Mutating a nanobody against a Nocardia pentapeptide repeat protein

The target is a pentapeptide repeat-containing protein from Nocardia, possibly a single domain of it.

Target sequence: FLETPSFVLAEFDGNVDFSGATFDWVSFQHARFSGAVDFTGVKFGVVTDFSETRFSGPVDFGRARFSGTVNFQRASITAVADFTDTQFQGAIDLRGSEFANPIGFPPGDAGR

Starting nanobody, numbered sequentially along the chain: EVQLVESGGGLVQAGGSLRLSCVASGITISGAKMAWYRQPPGNERDWVATISDRGIRYADSVKGRFTVSRDNAKNTLYLQMNSLEPEDTATYYCWDFWNNIWGQGTLVTVSS

Predicted starting complex, target first:
């Protein structure tokens, strides 16, 4: 995993604003977000890994674009998770995930 | 102590208008990411609108009829609801994304 992004097992103690960012290949595997996370308008590229990621605060994926695959296996979002107008162009893996208060998800658009 | 308090709900005939207020204390709404949600009787909470520094977004079901604004001097968020229909009947909540704080809600009943 020499090319694995540095966010694996990362701990974010406060609010995180990634809005408008671009990631070509990113992993948040086992990451923990204690505060709110803004992914609004983020462009996610070929592979996005949220497996086993824990979000304790709200997460906004509004208008985000997943061009490739996204892995949410066993991911946990215990507050509001907003997927309004989120575009999923590749496969989505939701096995074992727990989204307590999803909005716009599953919209029937996400490869049901 | 952080609090959001909604008011202005009530009974209104279809086609009528109401203005809801959400007064914030313990936080400053200037620059905040705030939203309105509603919960119809016996149903799940639905997103209505979001206001942030990046603009205002509305759910398709209310677009053109509802307007969000804020008065930073009064630390108050507003929801102007026009052309109300019976399906707008719900308890309306304001919400602060970054702090994950909900108000207690204000009931709007739209009679036919």
């Amino acid at each position: 995993f020499l090319e694995t992004p540095s966010f694996v097992l990362a701990e974010f103690d406060g609010n995180v604003d990634f809005s408008g960012a671009t990631f070509d290949w990113v992993s948040f595997q086992h990451a923990r977000f204690s505060g709110a996370v803004d992914f609004t308008g983020v462009k996610f590229g070929v592979v996005t890994d949220f497996s086993e990621t824990r979000f304790s605060g709200p997460v906004d994926f509004g208008r985000a674009r997943f061009s490739g695959t996204v892995n949410f296996q066993r991911a946990s979002i215990t507050a509001v998770a907003d997927f309004t107008d989120t575009q999923f162009q590749g496969a989505i893996d939701l096995r074992g995930s727990e989204f307590a208060n999803p909005i716009g998800f599953p919209p029937g658009d996400a490869g049901r | 102590e952080v609090q959001l308090v909604e008011s202005g709900g009530g009974l209104v005939q279809a086609g009528g208008s109401l203005r809801l207020s959400c007064v914030a204390s313990g936080i400053t709404i200037s620059g905040a990411k705030m939203a309105w949600y509603r919960q119809p009787p016996g149903n799940e909470r639905d997103w209505v609108a979001t206001i942030s520094d990046r603009g205002i977004r509305y759910a398709d079901s209310v677009k053109g009829r509802f307007t969000v604004s804020r008065d930073n001097a009064k630390n108050t968020l507003y929801l102007q609801m026009n052309s109300l229909e019976p399906e707008d009947t719900a308890t309306y909540y304001c919400w602060d994304f970054w702090n994950n704080i909900w108000g207690q809600g204000t009931l709007v009943t739209v009679s036919s």

All structures and binding outcomes here come from computed predictions, and none is measured.

Trial 1. The nanobody receives glutamate in place of Arg57, glycine in place of Trp95 and tryptophan in place of Asn100. Arg57, in the CDR2 loop, forms a salt bridge with the target's Asp85 but lies near the like-charged Arg63. In CDR3, Trp95 rests against target Pro58 and Val80, and Asn100 against Pro58. The variant comes out far behind the starting design in the prediction. It has no reliable docked position, so the loss cannot be traced to any one mutation.

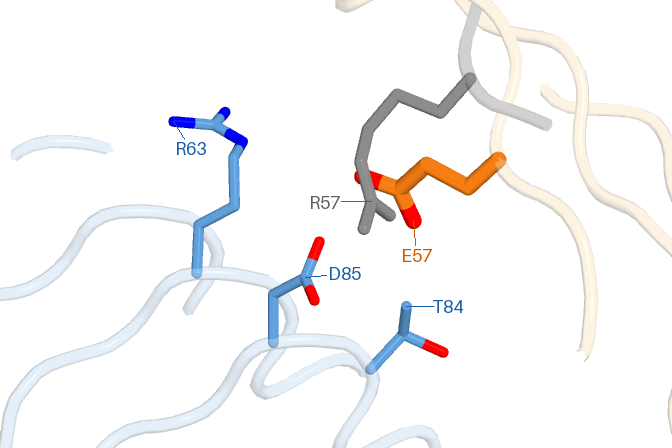
Glutamate (orange, new) in place of binder Arg57 (gray, old), with target Arg63, Thr84 and Asp85 in blue. Throughout, dashed lines are the polar contacts of just the one model drawn; the description keeps to bonds found in a majority of the models.

Trial 2. The starting design, still the current lead, takes leucine in place of Lys33, serine in place of Arg57 and leucine in place of Phe97. Lys33, in CDR1, pairs with target Asp38 and Asp60 and hydrogen-bonds to Thr40, while Arg57 pairs with Asp85. Phe97, in CDR3, lies across target residues Ala36 to Asp38 and Pro58 to Asp60. These mutations are expected to hurt badly, and no convincing complex forms. Removing positive charges that face aspartates may contribute, as may losing the ring.

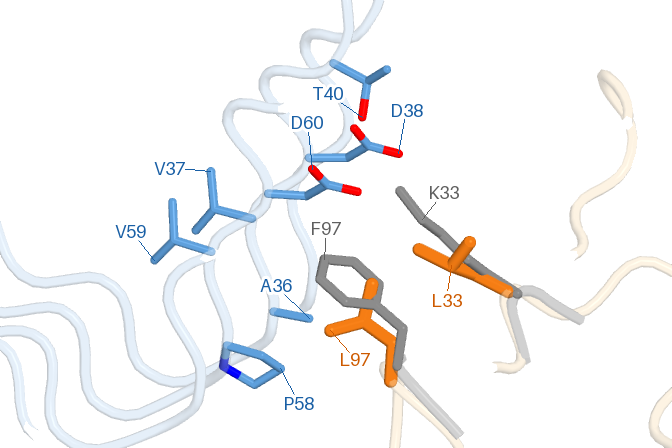
Leucines in place of Phe97 and Lys33, laid onto the earlier pose, near target Asp38, Thr40, Pro58 and Asp60.

Trial 3. This variant has tyrosine in place of Arg57, phenylalanine in place of Trp98 and glutamine in place of Asn100. Arg57 is the partner of target Asp85, and Asn100 touches Pro58. Trp98, in CDR3, covers target Asn15, Val16, Asp17, Ala36 and Asp38, with a backbone hydrogen bond to Asn15. A much weaker binder is expected. Its placement is too uncertain to reveal new contacts or single out a cause.

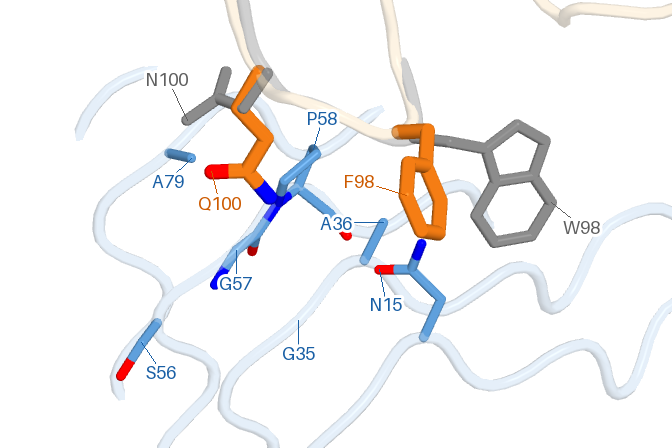
Phenylalanine in place of Trp98 and glutamine in place of Asn100, laid onto the earlier pose, near target Asn15, Ala36 and Pro58.

Trial 4. The mutations are methionine in place of Arg54, asparagine in place of Phe97 and phenylalanine in place of Trp98. Arg54, in CDR2, hydrogen-bonds to target Ser19, and the two aromatic residues together span the surface from Asn15 to Asp60. The prediction puts this variant far behind the current lead, without settling on a binding position. Shrinking both neighbouring side chains plausibly costs packing, though the mutations cannot be separated.

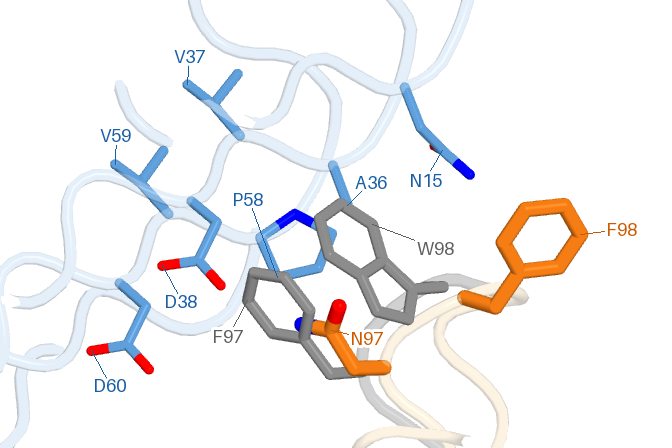
Phenylalanine in place of Trp98 and asparagine in place of Phe97, laid onto the earlier pose, near target Asn15, Ala36, Asp38 and Pro58.

Trial 5. CDR2 receives serine in place of Asp53, which has no lasting contact with the target. The prediction is essentially unchanged. Serine makes no stable contact either, suggesting that the charge here matters little. The current lead stays.

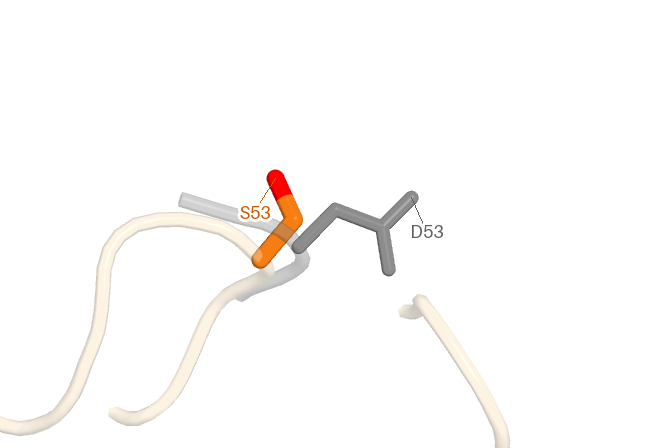
Serine in place of Asp53, with no target residue close enough to draw.

Trial 6. The single mutation is alanine in place of Trp98, the residue covering target Asn15 to Asp17, Ala36 and Asp38. It is expected to hurt. Alanine only grazes Asn15 and Ala36. The binder's Lys33 gains a salt bridge to Asp82 but loses Asp38 and Thr40, and Phe97 leaves Val37. The large indole ring probably both supplies contact area and steadies its neighbours.

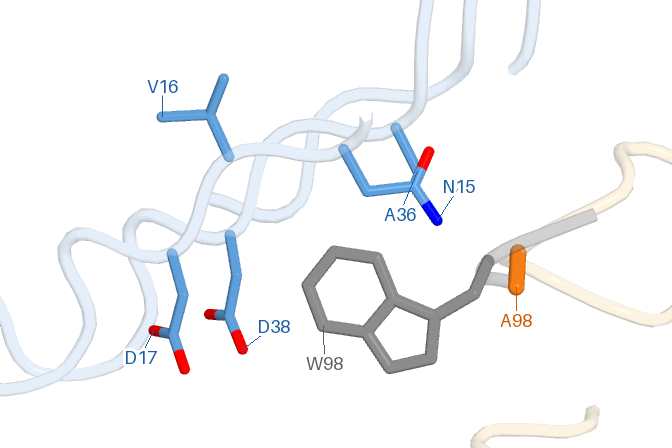
Alanine in place of Trp98, with target Asn15, Val16, Asp17, Ala36 and Asp38.

Trial 7. The binder takes tyrosine in place of Phe97, whose ring lies over target Ala36 to Asp38 and Pro58 to Asp60. The variant comes out far behind in the prediction, and no dependable pose remains. Tyrosine adds only a hydroxyl group, so the site may lack room for it or a partner to hydrogen-bond with it.

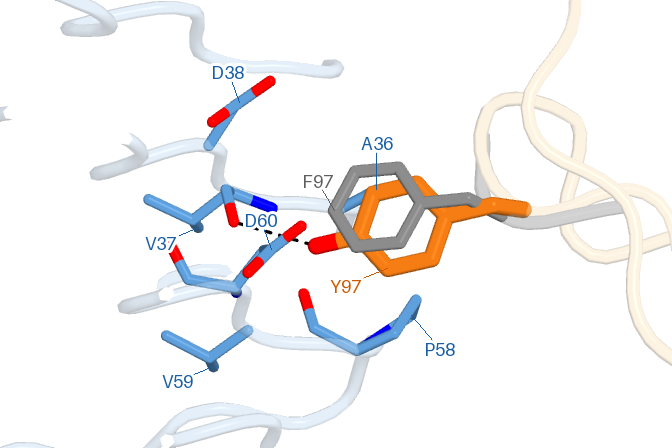
Tyrosine in place of Phe97, with target Ala36 to Asp38 and Pro58 to Asp60.

Trial 8. The CDR1 region receives serine in place of Thr28, valine in place of Ile29 and leucine in place of Met34. None of the original residues holds a steady contact with the target. This variant comes out ahead in the prediction and becomes the current lead, with all three mutations carried forward. The new residues also stay off the target, so contacts do not explain the gain. An effect on the loop that carries Lys33 is possible, but no single mutation can be credited.

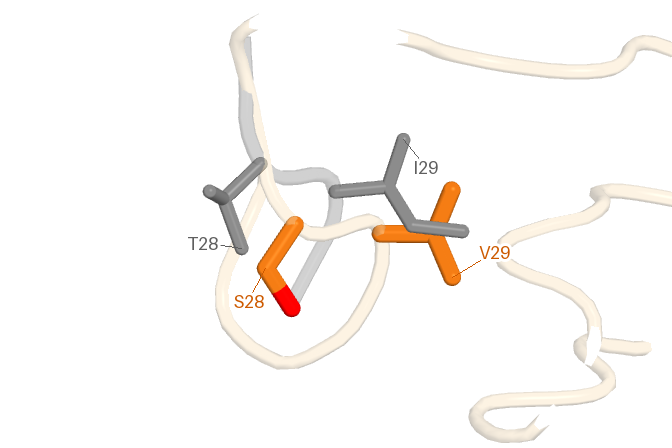
Serine in place of Thr28 and valine in place of Ile29, with no target residue close enough to draw.

Trial 9. The current lead takes glutamine in place of Phe97, which still covers the target patch around Val37 and Pro58. The result is expected to be a far weaker binder, and it cannot be docked with confidence. A flexible, polar amide is probably a poor substitute for a flat, nonpolar ring on this surface.

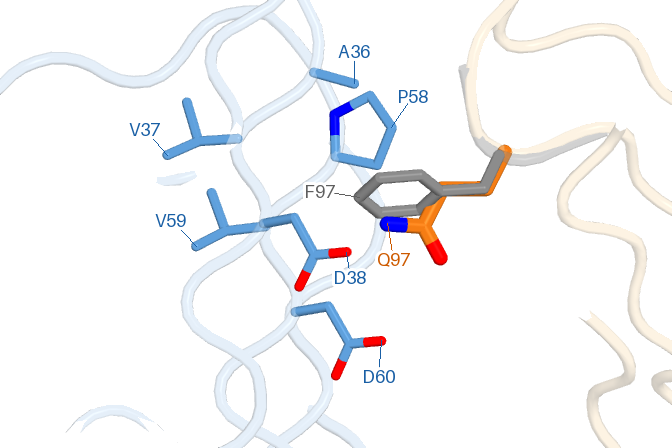
Glutamine in place of Phe97, laid onto the earlier pose, with target Ala36 to Asp38 and Pro58 to Asp60.

Trial 10. Tyrosine in place of Phe97 is now tested alongside the CDR1 mutations, with the original ring over the same target residues. It is expected to hurt severely, and the binding position is again unresolved. The CDR1 changes apparently do nothing to accommodate the hydroxyl.

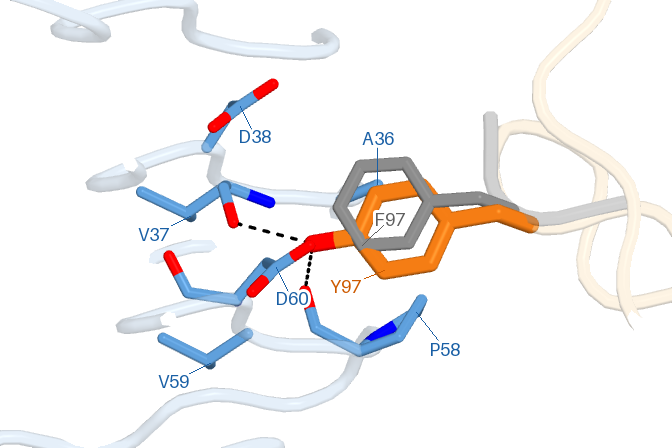
Tyrosine in place of Phe97 in the CDR1 variant, with target Ala36 to Asp38 and Pro58 to Asp60.

Trial 11. The mutation is valine in place of Trp95, which leans on target Pro58 and Val80. A stronger binder is expected, and the variant becomes the current lead. Valine itself only brushes Val80, but the nanobody shifts on the target. Its Lys33 exchanges Asp38 for Asp82, and framework Tyr37 now touches Asn101 and hydrogen-bonds to that residue's backbone. The contacts of binder Trp47 with Thr84 and of Arg54 with Ser19 are lost. Removing bulk probably lets the nanobody settle into a better fit. Smaller need not always be better, since glycine here was part of the variant that fell behind in trial 1.

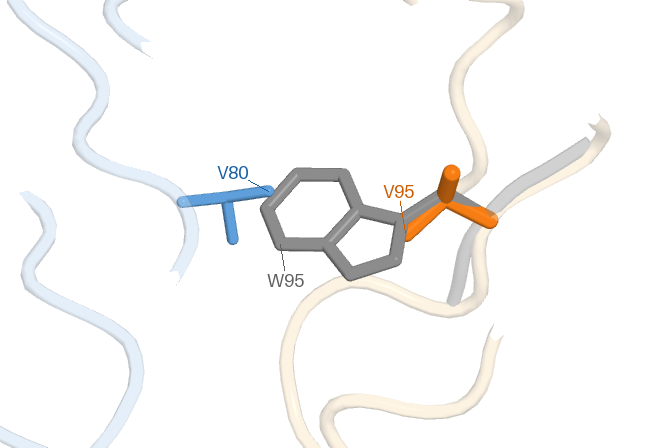
Valine in place of Trp95, with the old binder laid onto the new pose, beside target Val80.

Trial 12. The current lead receives methionine in place of Thr50, methionine in place of Phe97 and phenylalanine in place of Trp98. Thr50, in CDR2, just reaches target Ile103. In the shifted pose, Phe97 contacts Pro58 to Asp60, Val80, Asp82 and Ile103, while Trp98 lies on Ala36, Asp38 and Asp60. The combination falls far behind in the prediction and yields no trustworthy complex. Disturbing the aromatic pair is a likely cause, although the effect at position 50 is unknown.

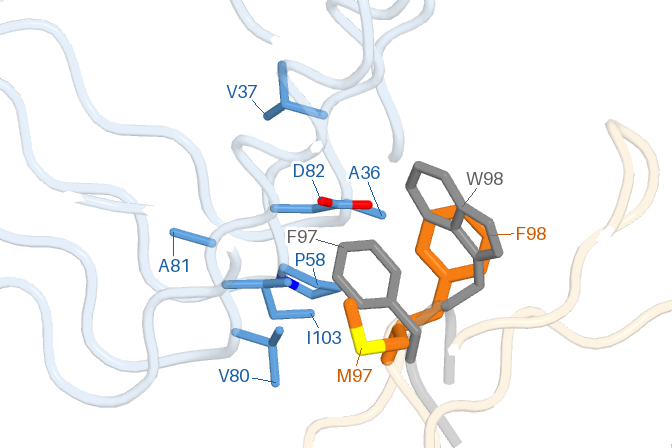
Methionine in place of Phe97 and phenylalanine in place of Trp98, near target Ala36, Pro58, Val80 and Ile103.

Trial 13. The binder takes aspartate in place of Arg54, which now forms salt bridges with target Asp60 and Asp82 while pressing against the like-charged Arg63. The two designs come out about level in the prediction, and the current lead keeps its arginine. Aspartate gives up the old salt bridges and forms one with Arg63. Because the target offers both charges here, the gains and losses may cancel.

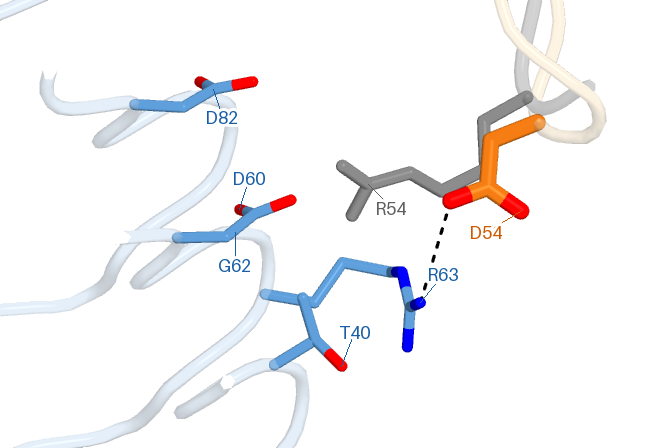
Aspartate in place of Arg54, with target Thr40, Asp60, Gly62, Arg63 and Asp82.

Trial 14. Tyrosine in place of Phe97 is tested on the Val95 design, where the ring sits among target Pro58, Val59, Val80 and Ile103 and touches Asp60 and Asp82. A much weaker binder is expected, with no well-defined pose. This largely nonpolar setting seems no more able to accept a hydroxyl than the earlier one.

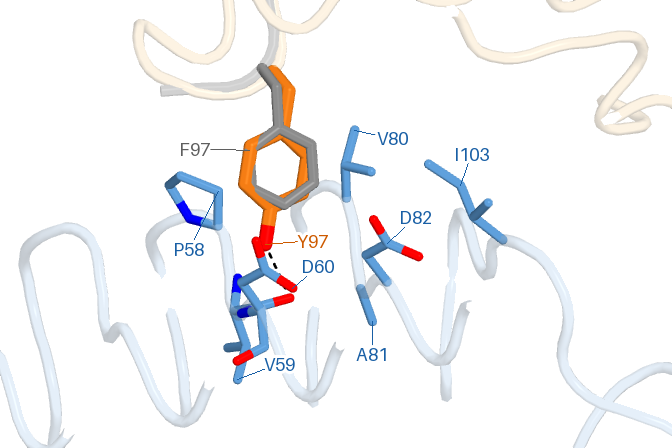
Tyrosine in place of Phe97, with target Pro58 to Asp60, Val80 to Asp82 and Ile103.

Trial 15. The only mutation is phenylalanine in place of Trp98, which lies against target Ala36, Asp38 and Asp60. It is expected to hurt greatly. The smaller ring makes only a glancing contact with Pro58. Elsewhere, binder Phe97 loses Ile103, Asn100 loses Pro58 and Trp102 loses Val80. As with alanine, the damage spreads, suggesting that the full indole helps seat the whole loop.

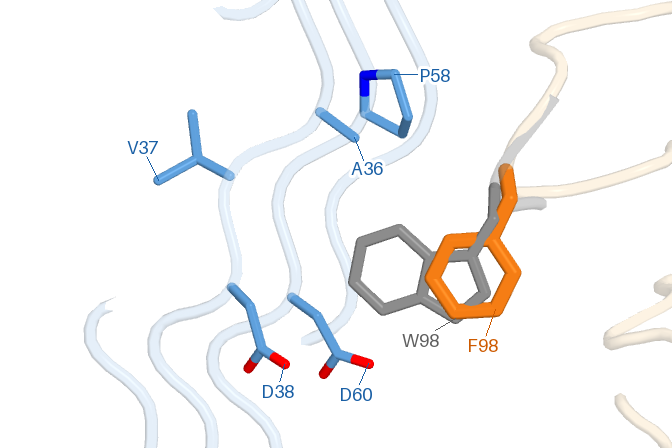
Phenylalanine in place of Trp98, with target Ala36 to Asp38, Pro58 and Asp60.

Trial 16. This variant has isoleucine in place of Thr50, lysine in place of Val95 and isoleucine in place of Phe97. Thr50 and Val95 lightly touch target Ile103 and Val80, respectively, and Phe97 contacts both as well as Pro58 to Asp60 and Asp82. The prediction places it far behind the current lead and finds no reliable docking. Losing the ring and putting a charge near Val80 could each be responsible.

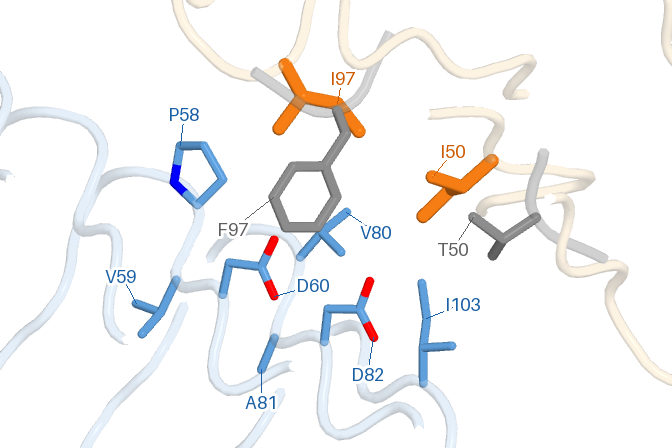
Isoleucines in place of Phe97 and Thr50, near target Pro58, Val80, Asp82 and Ile103.

The best design is that of trial 11, carrying Ser28, Val29, Leu34 and Val95. It comes out far ahead of the start in the prediction, although its modelled interface is only moderately certain.

Final sequence: EVQLVESGGGLVQAGGSLRLSCVASGISVSGAKLAWYRQPPGNERDWVATISDRGIRYADSVKGRFTVSRDNAKNTLYLQMNSLEPEDTATYYCVDFWNNIWGQGTLVTVSS

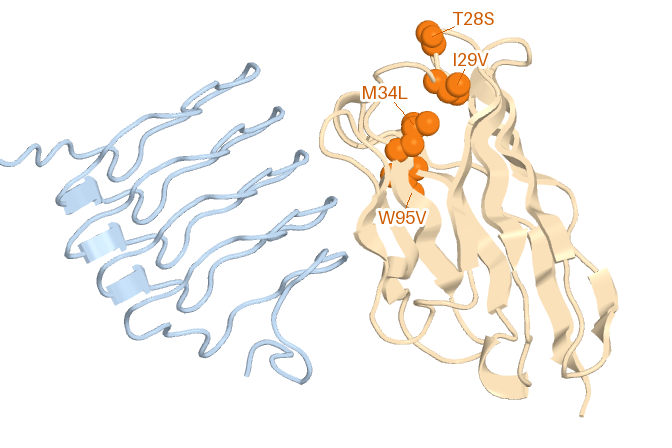
The final complex, with the target pale blue, the binder pale orange and side chains that differ from the start as orange spheres.

Against this target, the predictions favor an aromatic pair in CDR3: Phe97 among target Pro58, Val59, Val80 and Ile103, and Trp98 over Ala36, Asp38 and Asp60. They favor compact valine over tryptophan at binder position 95, along with the three CDR1 mutations as a group. The framework also contributes in the model, with Tyr37, Arg45 and Trp102 meeting target Asn101, and Trp47 meeting Ile103. Positive side chains suit the target's aspartates, with binder Lys33 facing Asp60 and Asp82 and Arg57 facing Asp85, though neither is tested alone. Position 54 accepts either charge, and position 53 tolerates serine. The predictions argue most clearly against shrinking Trp98 or replacing Phe97, even with a residue as similar as tyrosine.